Engineer: The target is a Dabb family protein from Planctomycetia.

Target sequence: MNSLCFRGGSLDTPALPFTYRLVGAPRLLASAGTGRQQPTHLNYLPGHASTGSPLTMPQLPIEHTVTFQLSHPAGSAAESDFLAAAAELASIPNVHNFQIRRQTSPKNPHRFGISMWFETPEHFAAYCDHPAHVEFVQERWLKEVADFQESDFEPLA

Starting minibinder: QIEIDITGLTLREIEWELRRRGREDMQRLFRQYKQQGENPGEKMRRDYEEFRRELREMIRELRAQQ

Folding the sequences together gives this model.
């Protein structure tokens, strides 16, 4: 039970160029909150004691950021259209402080940055799975972005 | 095949690690296609769909083992 292997396609479709194998024994859910701490993983330590909380540790907020360069010429209609389409992501539930801004650092070649804030990791995961986000990635991002870099942040301790 | 050590992690923590690692690997794949002169919009549509499908299946299987 300590090893799971996932592969692409049960048909003649190509498999993903990578697969994951889970190794080791997970902790049972019934022992939540007081379990083992590992320095190589994010631990959601409680900042407060709560007797009514679920069996999970308190959630940390996440600031999700991405800087990116477009394949479109600077100032083109296609650039403006892409940015307008990206702005619609702000309407996805639980997105806070959504901003699209221009990069001004001479040390970063990416012309634009998007930032947003989520109260919990579950809200961020729901954003990533939201149909509007999935469609934007498939129909716009993958086709029109020349390069990008994500940076996601949580509070220090 | 990439091994992920889940020793001592809750199912929720495993889900977060899988999602985080998946985003890193999809970005790496994107950059590999760009470096090869390929168009990720053409090459990664099925990869992105397959990644999302496999992630959902993996999480479902983990939850069923509890």
């Amino acid at each position: 039970m300590n090893s799971l292997c996932f592969r692409g396609g049960s048909l003649d479709t190509p498999a993903l160029p990578f697969t994951y194998r889970l190794v080791g024994a997970p902790r049972l859910l019934a022992s939540a909150g007081t379990g083992r701490q590992q320095p190589t993983h994010l631990n959601y330590l409680p900042g407060h004691a709560s007797t009514g909380s679920p069996l999970t540790m308190p959630q940390l907020p996440i600031e999700h950021t991405v800087t990116f360069q477009l394949s479109h010429p600077a100032g083109s209609a296609a650039e403006s259209d892409f940015l307008a389409a990206a702005a619609e992501l702000a309407s996805i539930p639980n997105v806070h402080n959504f901003q699209i801004r221009r990069q001004t650092s001479p040390k970063n070649p990416h012309r634009f940055g998007i930032s947003m804030w989520f109260e919990t990791p579950e809200h961020f995961a729901a954003y990533c799975d939201h149909p509007a986000h999935v469609e934007f990635v498939q129909e716009r991002w993958l086709k029109e972005v020349a390069d990008f870099q994500e940076s996601d942040f949580e509070p220090l301790a | 095949q990439i091994e992920i050590d889940i020793t001592g992690l809750t199912l929720r923590e495993i889900e977060w690690e899988l999602r985080r690692r998946g985003r890193e690997d999809m970005q790496r794949l994107f950059r590999q296609y760009k470096q090869q002169g390929e168009n990720p919009g053409e090459k990664m549509r099925r990869d992105y769909e397959e990644f999302r499908r496999e992630l959902r299946e993996m999480i479902r299987e983990l939850r069923a083992q509890q």

Analyst: All structures and binding effects here are computer predictions, not laboratory measurements.

Engineer: The binder's Arg45, in helix 2, forms a salt bridge with target Glu139 and sits near target Lys143. What does Arg45Ser do to affinity?

Analyst: Predicted affinity falls sharply, and the mutant cannot be placed on the target with confidence. Serine is short and uncharged, so losing the bridge is a plausible cause. The parent stays.

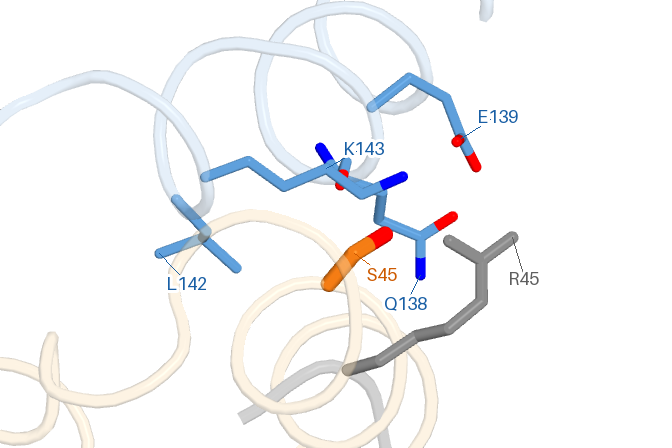
Arg45Ser overlaid on the parent's pose near target Glu139 and Lys143, with the old side chain gray, the new orange and target residues blue. Each close-up shows one of several predicted models, with close polar atoms joined by dashes; the text goes by what most predictions agree on, which may be fewer bonds.

Engineer: Loop residue Ile6 touches target Leu22, Gly24 and Pro26 and bonds backbone to backbone with Val23. In helix 1, Arg23 meets target Phe124 and bridges to Glu150 and Asp152. Would Ile6Pro with Arg23His bind better or worse?

Analyst: Worse, by the prediction. The binder shifts, and both new residues only graze the target. Proline has no backbone NH to donate, and histidine lacks arginine's reach and dependable charge, so either could be responsible.

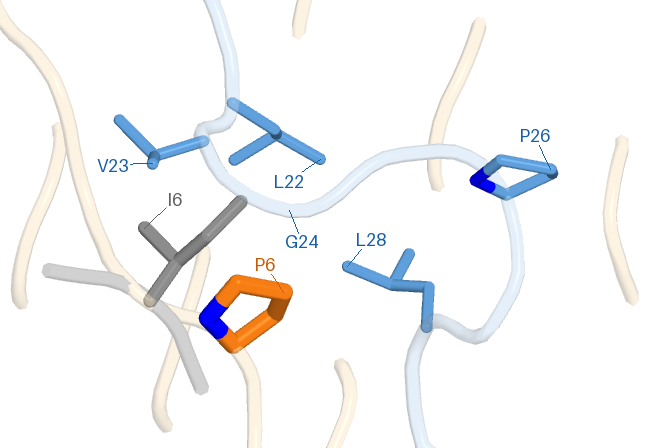
Ile6Pro beside target Leu22, Val23, Gly24 and Pro26.

Engineer: Leu9, in that loop, rests against target His41 and shares a backbone hydrogen bond with Arg27. How would you describe the impact of Leu9Met?

Analyst: Positive, most likely, and this mutant becomes the parent. Met9 keeps the backbone bond but loses His41, so the contacts don't explain the predicted gain.

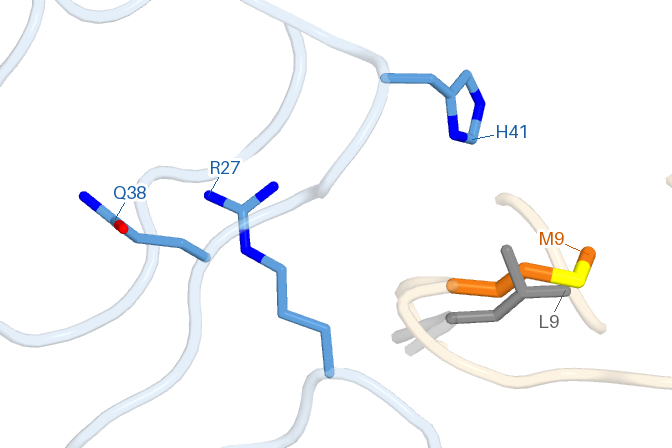
Leu9Met near target Arg27, Gln38 and His41.

Engineer: Phe30 in helix 1 nestles among target Leu142, Val145, Ala146 and Phe148. Arg52 in helix 2 touches target Val134 and bridges to Asp129. Is binding diminished by Phe30His with Arg52Leu?

Analyst: Yes, predicted binding is greatly diminished. His30 keeps Leu142 and Phe148 and hydrogen-bonds to Val145's backbone, while Leu52 retains only Val134. A polar ring in a greasy patch and a missing salt bridge could both cost something.

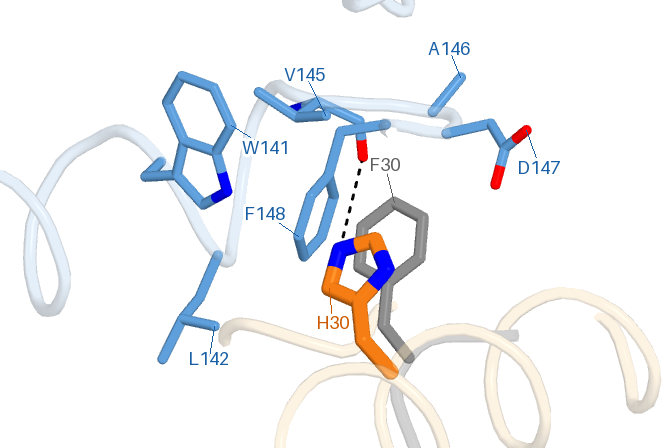
Phe30His among target Leu142, Val145, Ala146 and Phe148.

Engineer: Ile4, on the binder's strand, lies against target Tyr20 and Leu22 and pairs its backbone with Arg21 and Val23. Is Ile4Arg better, worse or a tie?

Analyst: Worse, as modelled. Arg4 finds no lasting partner, the binder moves, and its Ile2 loses contacts too. A charge on this hydrophobic face probably unsettles the strand pairing.

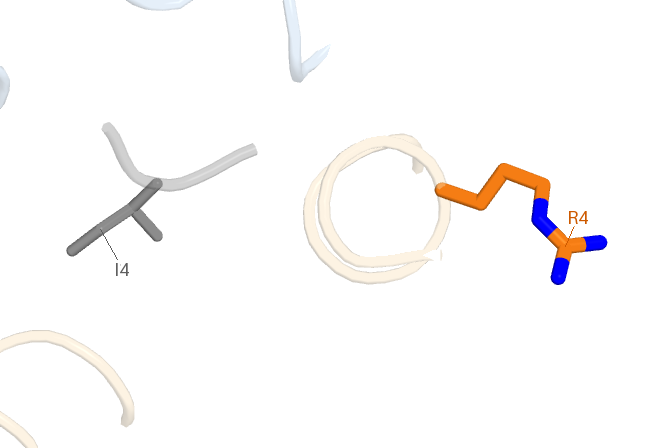
Ile4Arg, with the parent overlaid on the mutant's pose.

Engineer: Glu17 in helix 1 has no stable contact, and Glu54 in helix 2 touches target Phe6 and Arg7. Is the effect of Glu17Lys with Glu54Met positive, negative or null?

Analyst: Positive in the prediction, so both carry forward. Lys17 has no regular partner either, while Met54 settles against target Leu16 and Tyr20. A nonpolar chain plausibly suits those neighbours, though the charge reversal at 17 may contribute.

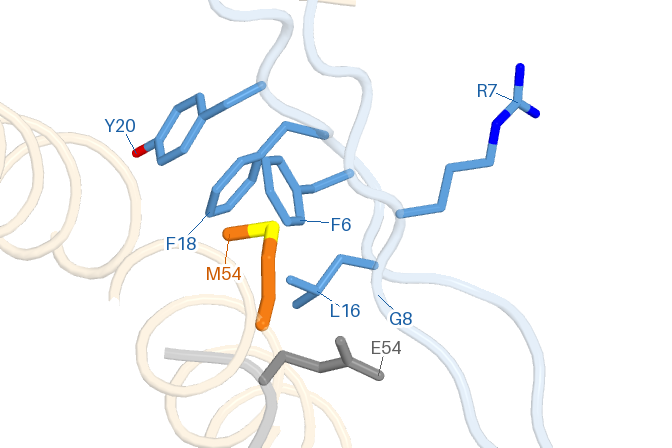
Glu54Met near target Phe6, Arg7, Leu16 and Tyr20.

Engineer: The strand's Ile2 touches target Phe18 and Tyr20 and pairs with Thr19 and Arg21. Met26 in helix 1 also touches Phe18. How does affinity respond to Ile2Tyr with Met26Phe?

Analyst: Predicted affinity drops steeply. Tyr2 keeps the backbone pairing and Tyr20, and Phe26 now meets target Leu142, but both let go of Phe18. The rings may be too bulky to fit around it.

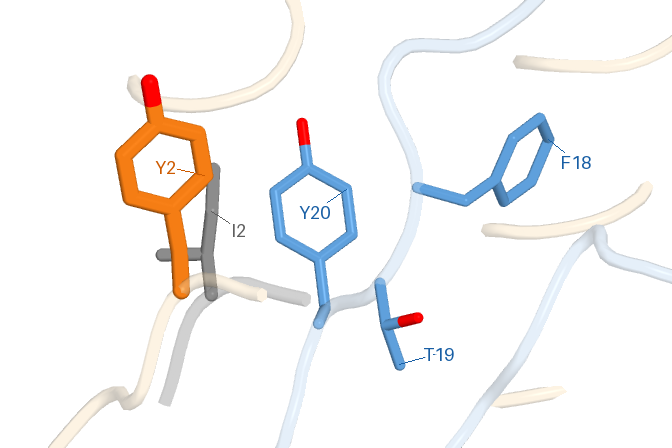
Ile2Tyr beside target Phe18, Thr19 and Tyr20.

Engineer: Glu13 in helix 1 brushes target Thr56 and Met57, and Glu49 in helix 2 brushes target Gln138. Would Glu13Gly with Glu49Met bind better or worse?

Analyst: Neither; it is predicted to be about the same, so the parent stays. Gly13 remains marginal, and Met49 leans on target Val134 and Gln138. Both sites may be peripheral, or their effects may cancel.

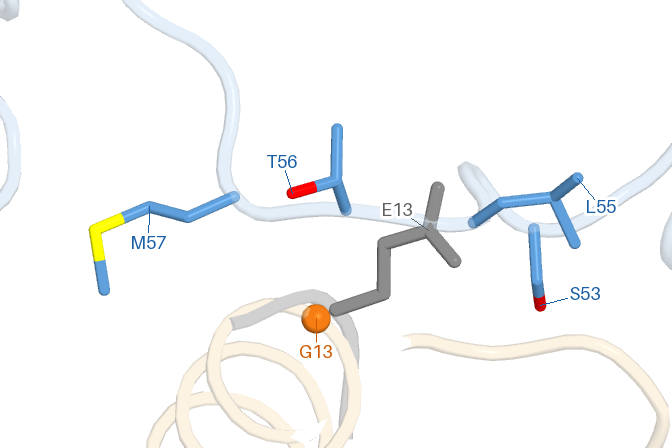
Glu13Gly near target Leu55, Thr56 and Met57.

Engineer: Gly22 in helix 1 hydrogen-bonds through its backbone to target Tyr20. What is the impact of Gly22Val?

Analyst: Negligible, most likely. Val22 presses against Tyr20 instead, while the binder's Arg21 loses its hold on that residue. New packing seems to offset the lost bonds.

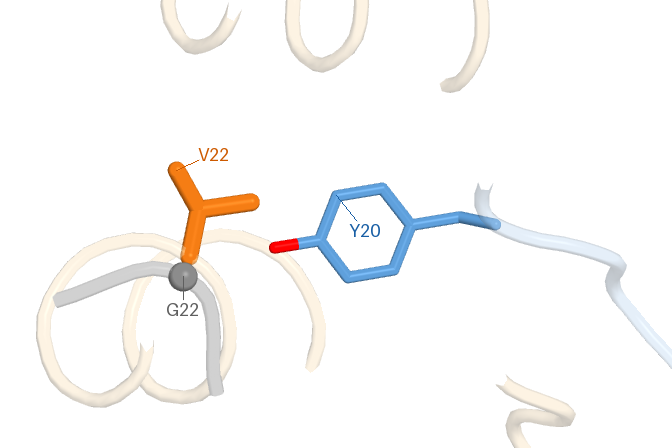
Gly22Val beside target Tyr20.

Engineer: The binder's Arg45 still bridges to target Glu139 near Lys143, and now has a backbone hydrogen bond with Gln138. Does Arg45Lys diminish binding?

Analyst: No, predicted binding is essentially undiminished, though the parent keeps arginine. Lys45 preserves the Glu139 bridge without the Gln138 bond. Taken with the serine result, this suggests a long, positive side chain is what matters.

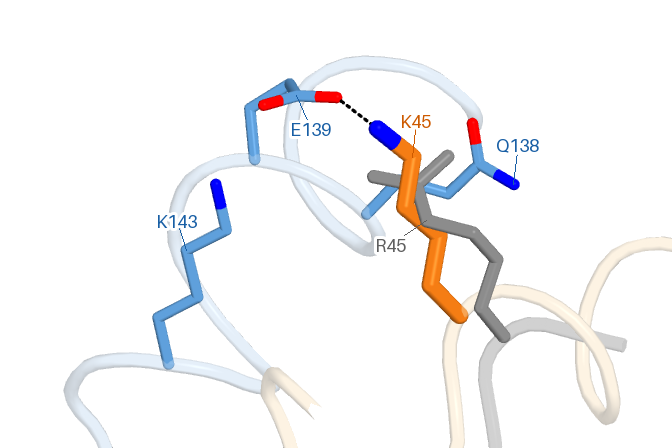
Arg45Lys near target Gln138, Glu139 and Lys143.

Engineer: Arg19 in helix 1 lies against target Ala125 and forms a salt bridge with Asp129. Is Arg19Ala better, worse or a tie?

Analyst: Far worse, according to the prediction. Ala19 holds on to neither residue. As this is the only change, arginine's reach and charge appear to anchor the binder to that target helix.

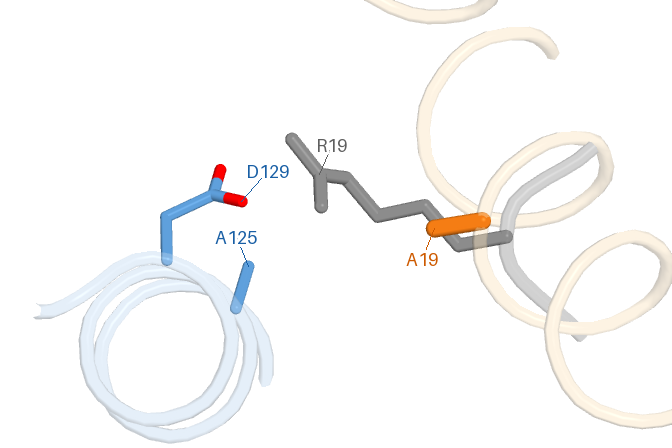
Arg19Ala opposite target Ala125 and Asp129.

Engineer: The strand's Asp5 skims target Val23 and Gly24, and Glu61 in helix 2 rests on target Phe6. What is the effect of Asp5Tyr with Glu61Lys?

Analyst: Negative, as computed. Tyr5 sits against Val23, but Lys61 leaves Phe6, and the binder's Leu62 comes off target Leu22. Looser packing at the end of helix 2 may outweigh the gain, though neither change is isolated.

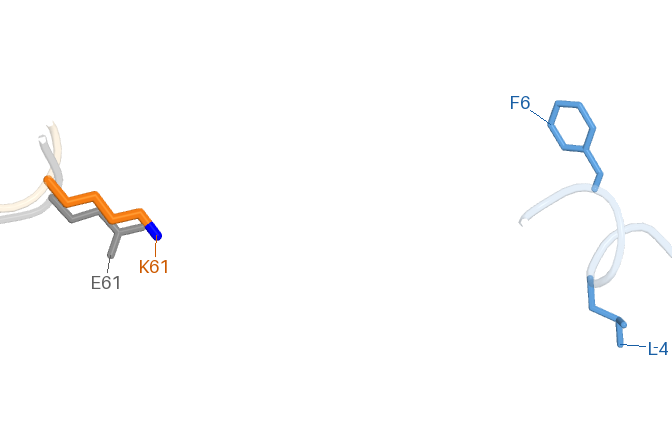
Glu61Lys near target Leu4 and Phe6.

Engineer: In helix 2, Tyr48 covers target Val134, Val137 and Gln138, and Glu57 just reaches target Phe6. What happens to affinity with Tyr48Ser and Glu57Tyr?

Analyst: Predicted affinity falls. Tyr57 lies against Phe6, but Ser48 loses touch with the target. Uncovering the valines probably costs more than the new ring returns.

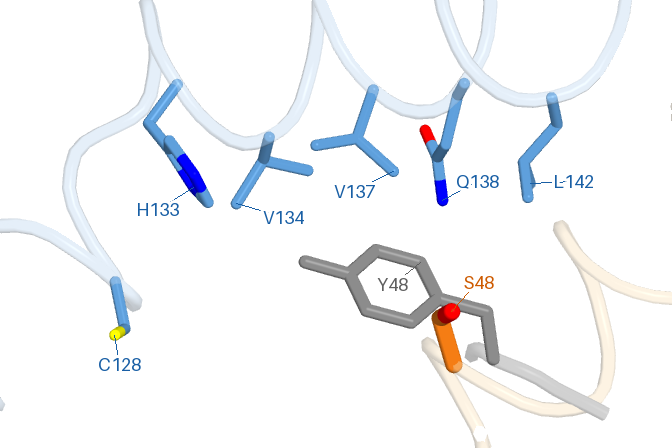
Tyr48Ser facing target Val134, Val137 and Gln138.

Engineer: Gln65, at the end of helix 2, lightly touches target Leu4 and Leu28. Would Gln65Leu bind better or worse?

Analyst: About the same, in the prediction, so it is not kept. Leu65 makes a hydrophobic contact with Leu4, perhaps too near the edge to matter.

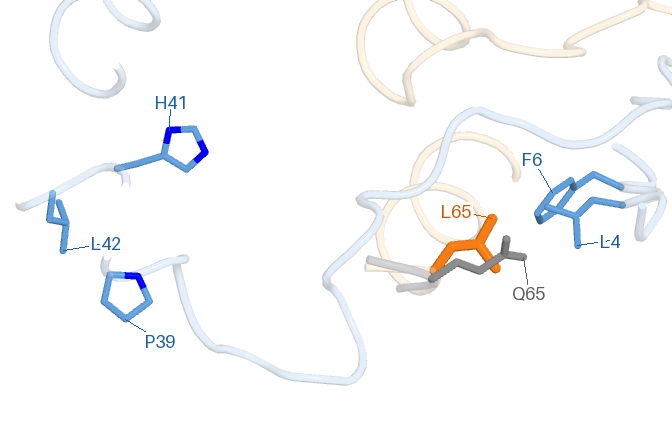
Gln65Leu near target Leu4 and Phe6.

Engineer: Leu11 and Arg20, both in helix 1, make no lasting target contact. How would you describe the impact of Leu11Val with Arg20Gln?

Analyst: Positive, most likely, and this becomes the parent. Val11 stays off the target, but Gln20 and Lys17 now meet target Leu55, and the binder's Trp16 gains target Pro58 and a hydrogen bond to Thr56's backbone. That target loop seems to settle against helix 1, though either change could be behind it.

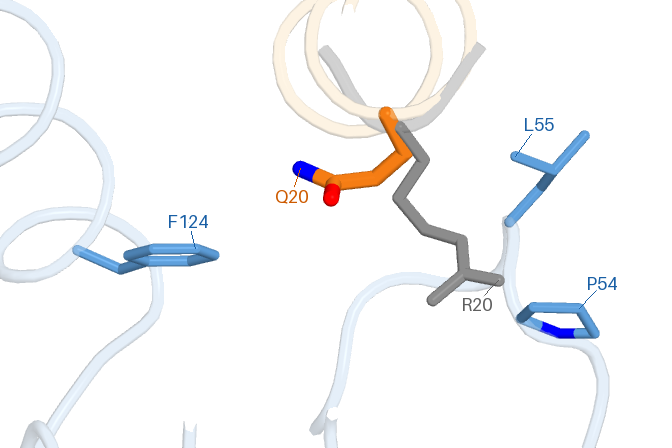
Arg20Gln near target Pro54, Leu55 and Phe124.

Engineer: Glu50 in helix 2 grazes target Gly8, Gly9, Ala15 and Leu16. Does Glu50Gln diminish binding?

Analyst: No, predicted binding holds steady, and the parent stays. Gln50 rests against Leu16. With no salt bridge to lose, the charge appears dispensable.

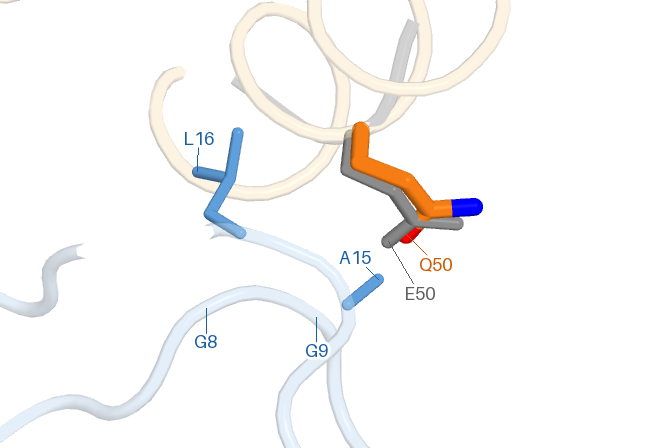
Glu50Gln near target Gly8, Gly9, Ala15 and Leu16.

Engineer: In helix 2, Met44 touches target Leu142 and Phe51 touches target Phe18. Is Met44Ser with Phe51Ile better, worse or a tie?

Analyst: Worse, as modelled. Both contacts survive and Ile51 adds target Leu16, but the binder's Trp16 loses target Thr56 and Pro58. Smaller side chains may support the helices less well; the local contacts don't explain the drop.

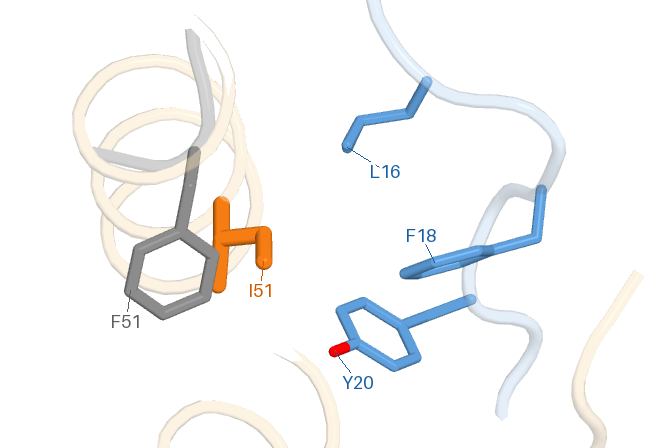
Phe51Ile among target Leu16, Phe18 and Tyr20.

Engineer: Met58 in helix 2 sits among target Phe6, Tyr20 and Leu22. What is the effect of Met58Glu together with Met44Ser, again at the contact with target Leu142?

Analyst: Strongly negative in the prediction. Glu58 only skims Leu22. Ser44 still touches Leu142, but the binder's Gly41 loses its backbone bond there. A charge in a hydrophobic cluster is probably costly, though Met44Ser, present in both weakened mutants, may share the blame.

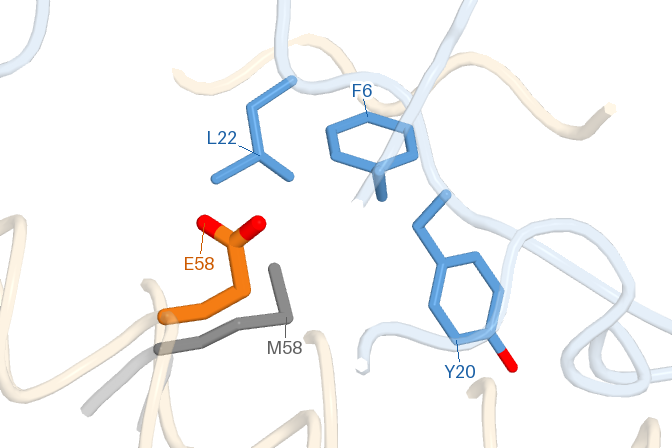
Met58Glu among target Phe6, Tyr20 and Leu22.

Engineer: Which design comes out best overall?

Analyst: The one carrying Leu9Met, Leu11Val, Glu17Lys, Arg20Gln and Glu54Met. It is predicted to bind far better than the start, with a confidently modelled interface.

Final sequence: QIEIDITGMTVREIEWKLRQRGREDMQRLFRQYKQQGENPGEKMRRDYEEFRRMLREMIRELRAQQ

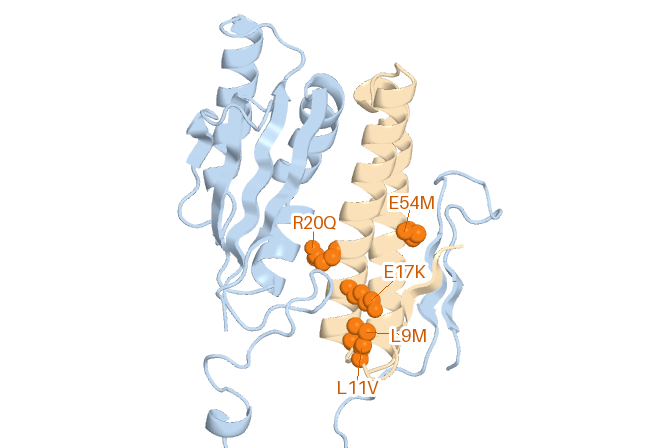
The final complex, with the target pale blue, the binder pale orange and side chains that differ from the start as orange spheres.

Engineer: What does this target want from a binder?

Analyst: The predictions favor a binder strand paired with target Thr19 to Val23, with isoleucine at binder positions 2, 4 and 6. They also favor long, positive side chains facing the target's acids: Arg19 at Asp129, and arginine or lysine at 45 for Glu139. Those and Ile4 have the clearest support, from single changes.

Paired changes suggest keeping the binder's Arg23 at target Glu150 and Asp152, Phe30 in the patch around target Leu142 and Phe148, and Tyr48 over target Val134 and Val137. They also point to methionine at 54 and 58 around target Tyr20, and to a helix 1 whose Trp16, Lys17 and Gln20 engage the target's Leu55 to Pro58 loop.

The predictions argue against shortening the anchoring arginines, putting proline at 6, crowding target Phe18 with rings, or placing charged or polar groups in the hydrophobic patches. Added hydrophobic contact at binder positions 22, 49 and 65 brings no clear predicted gain.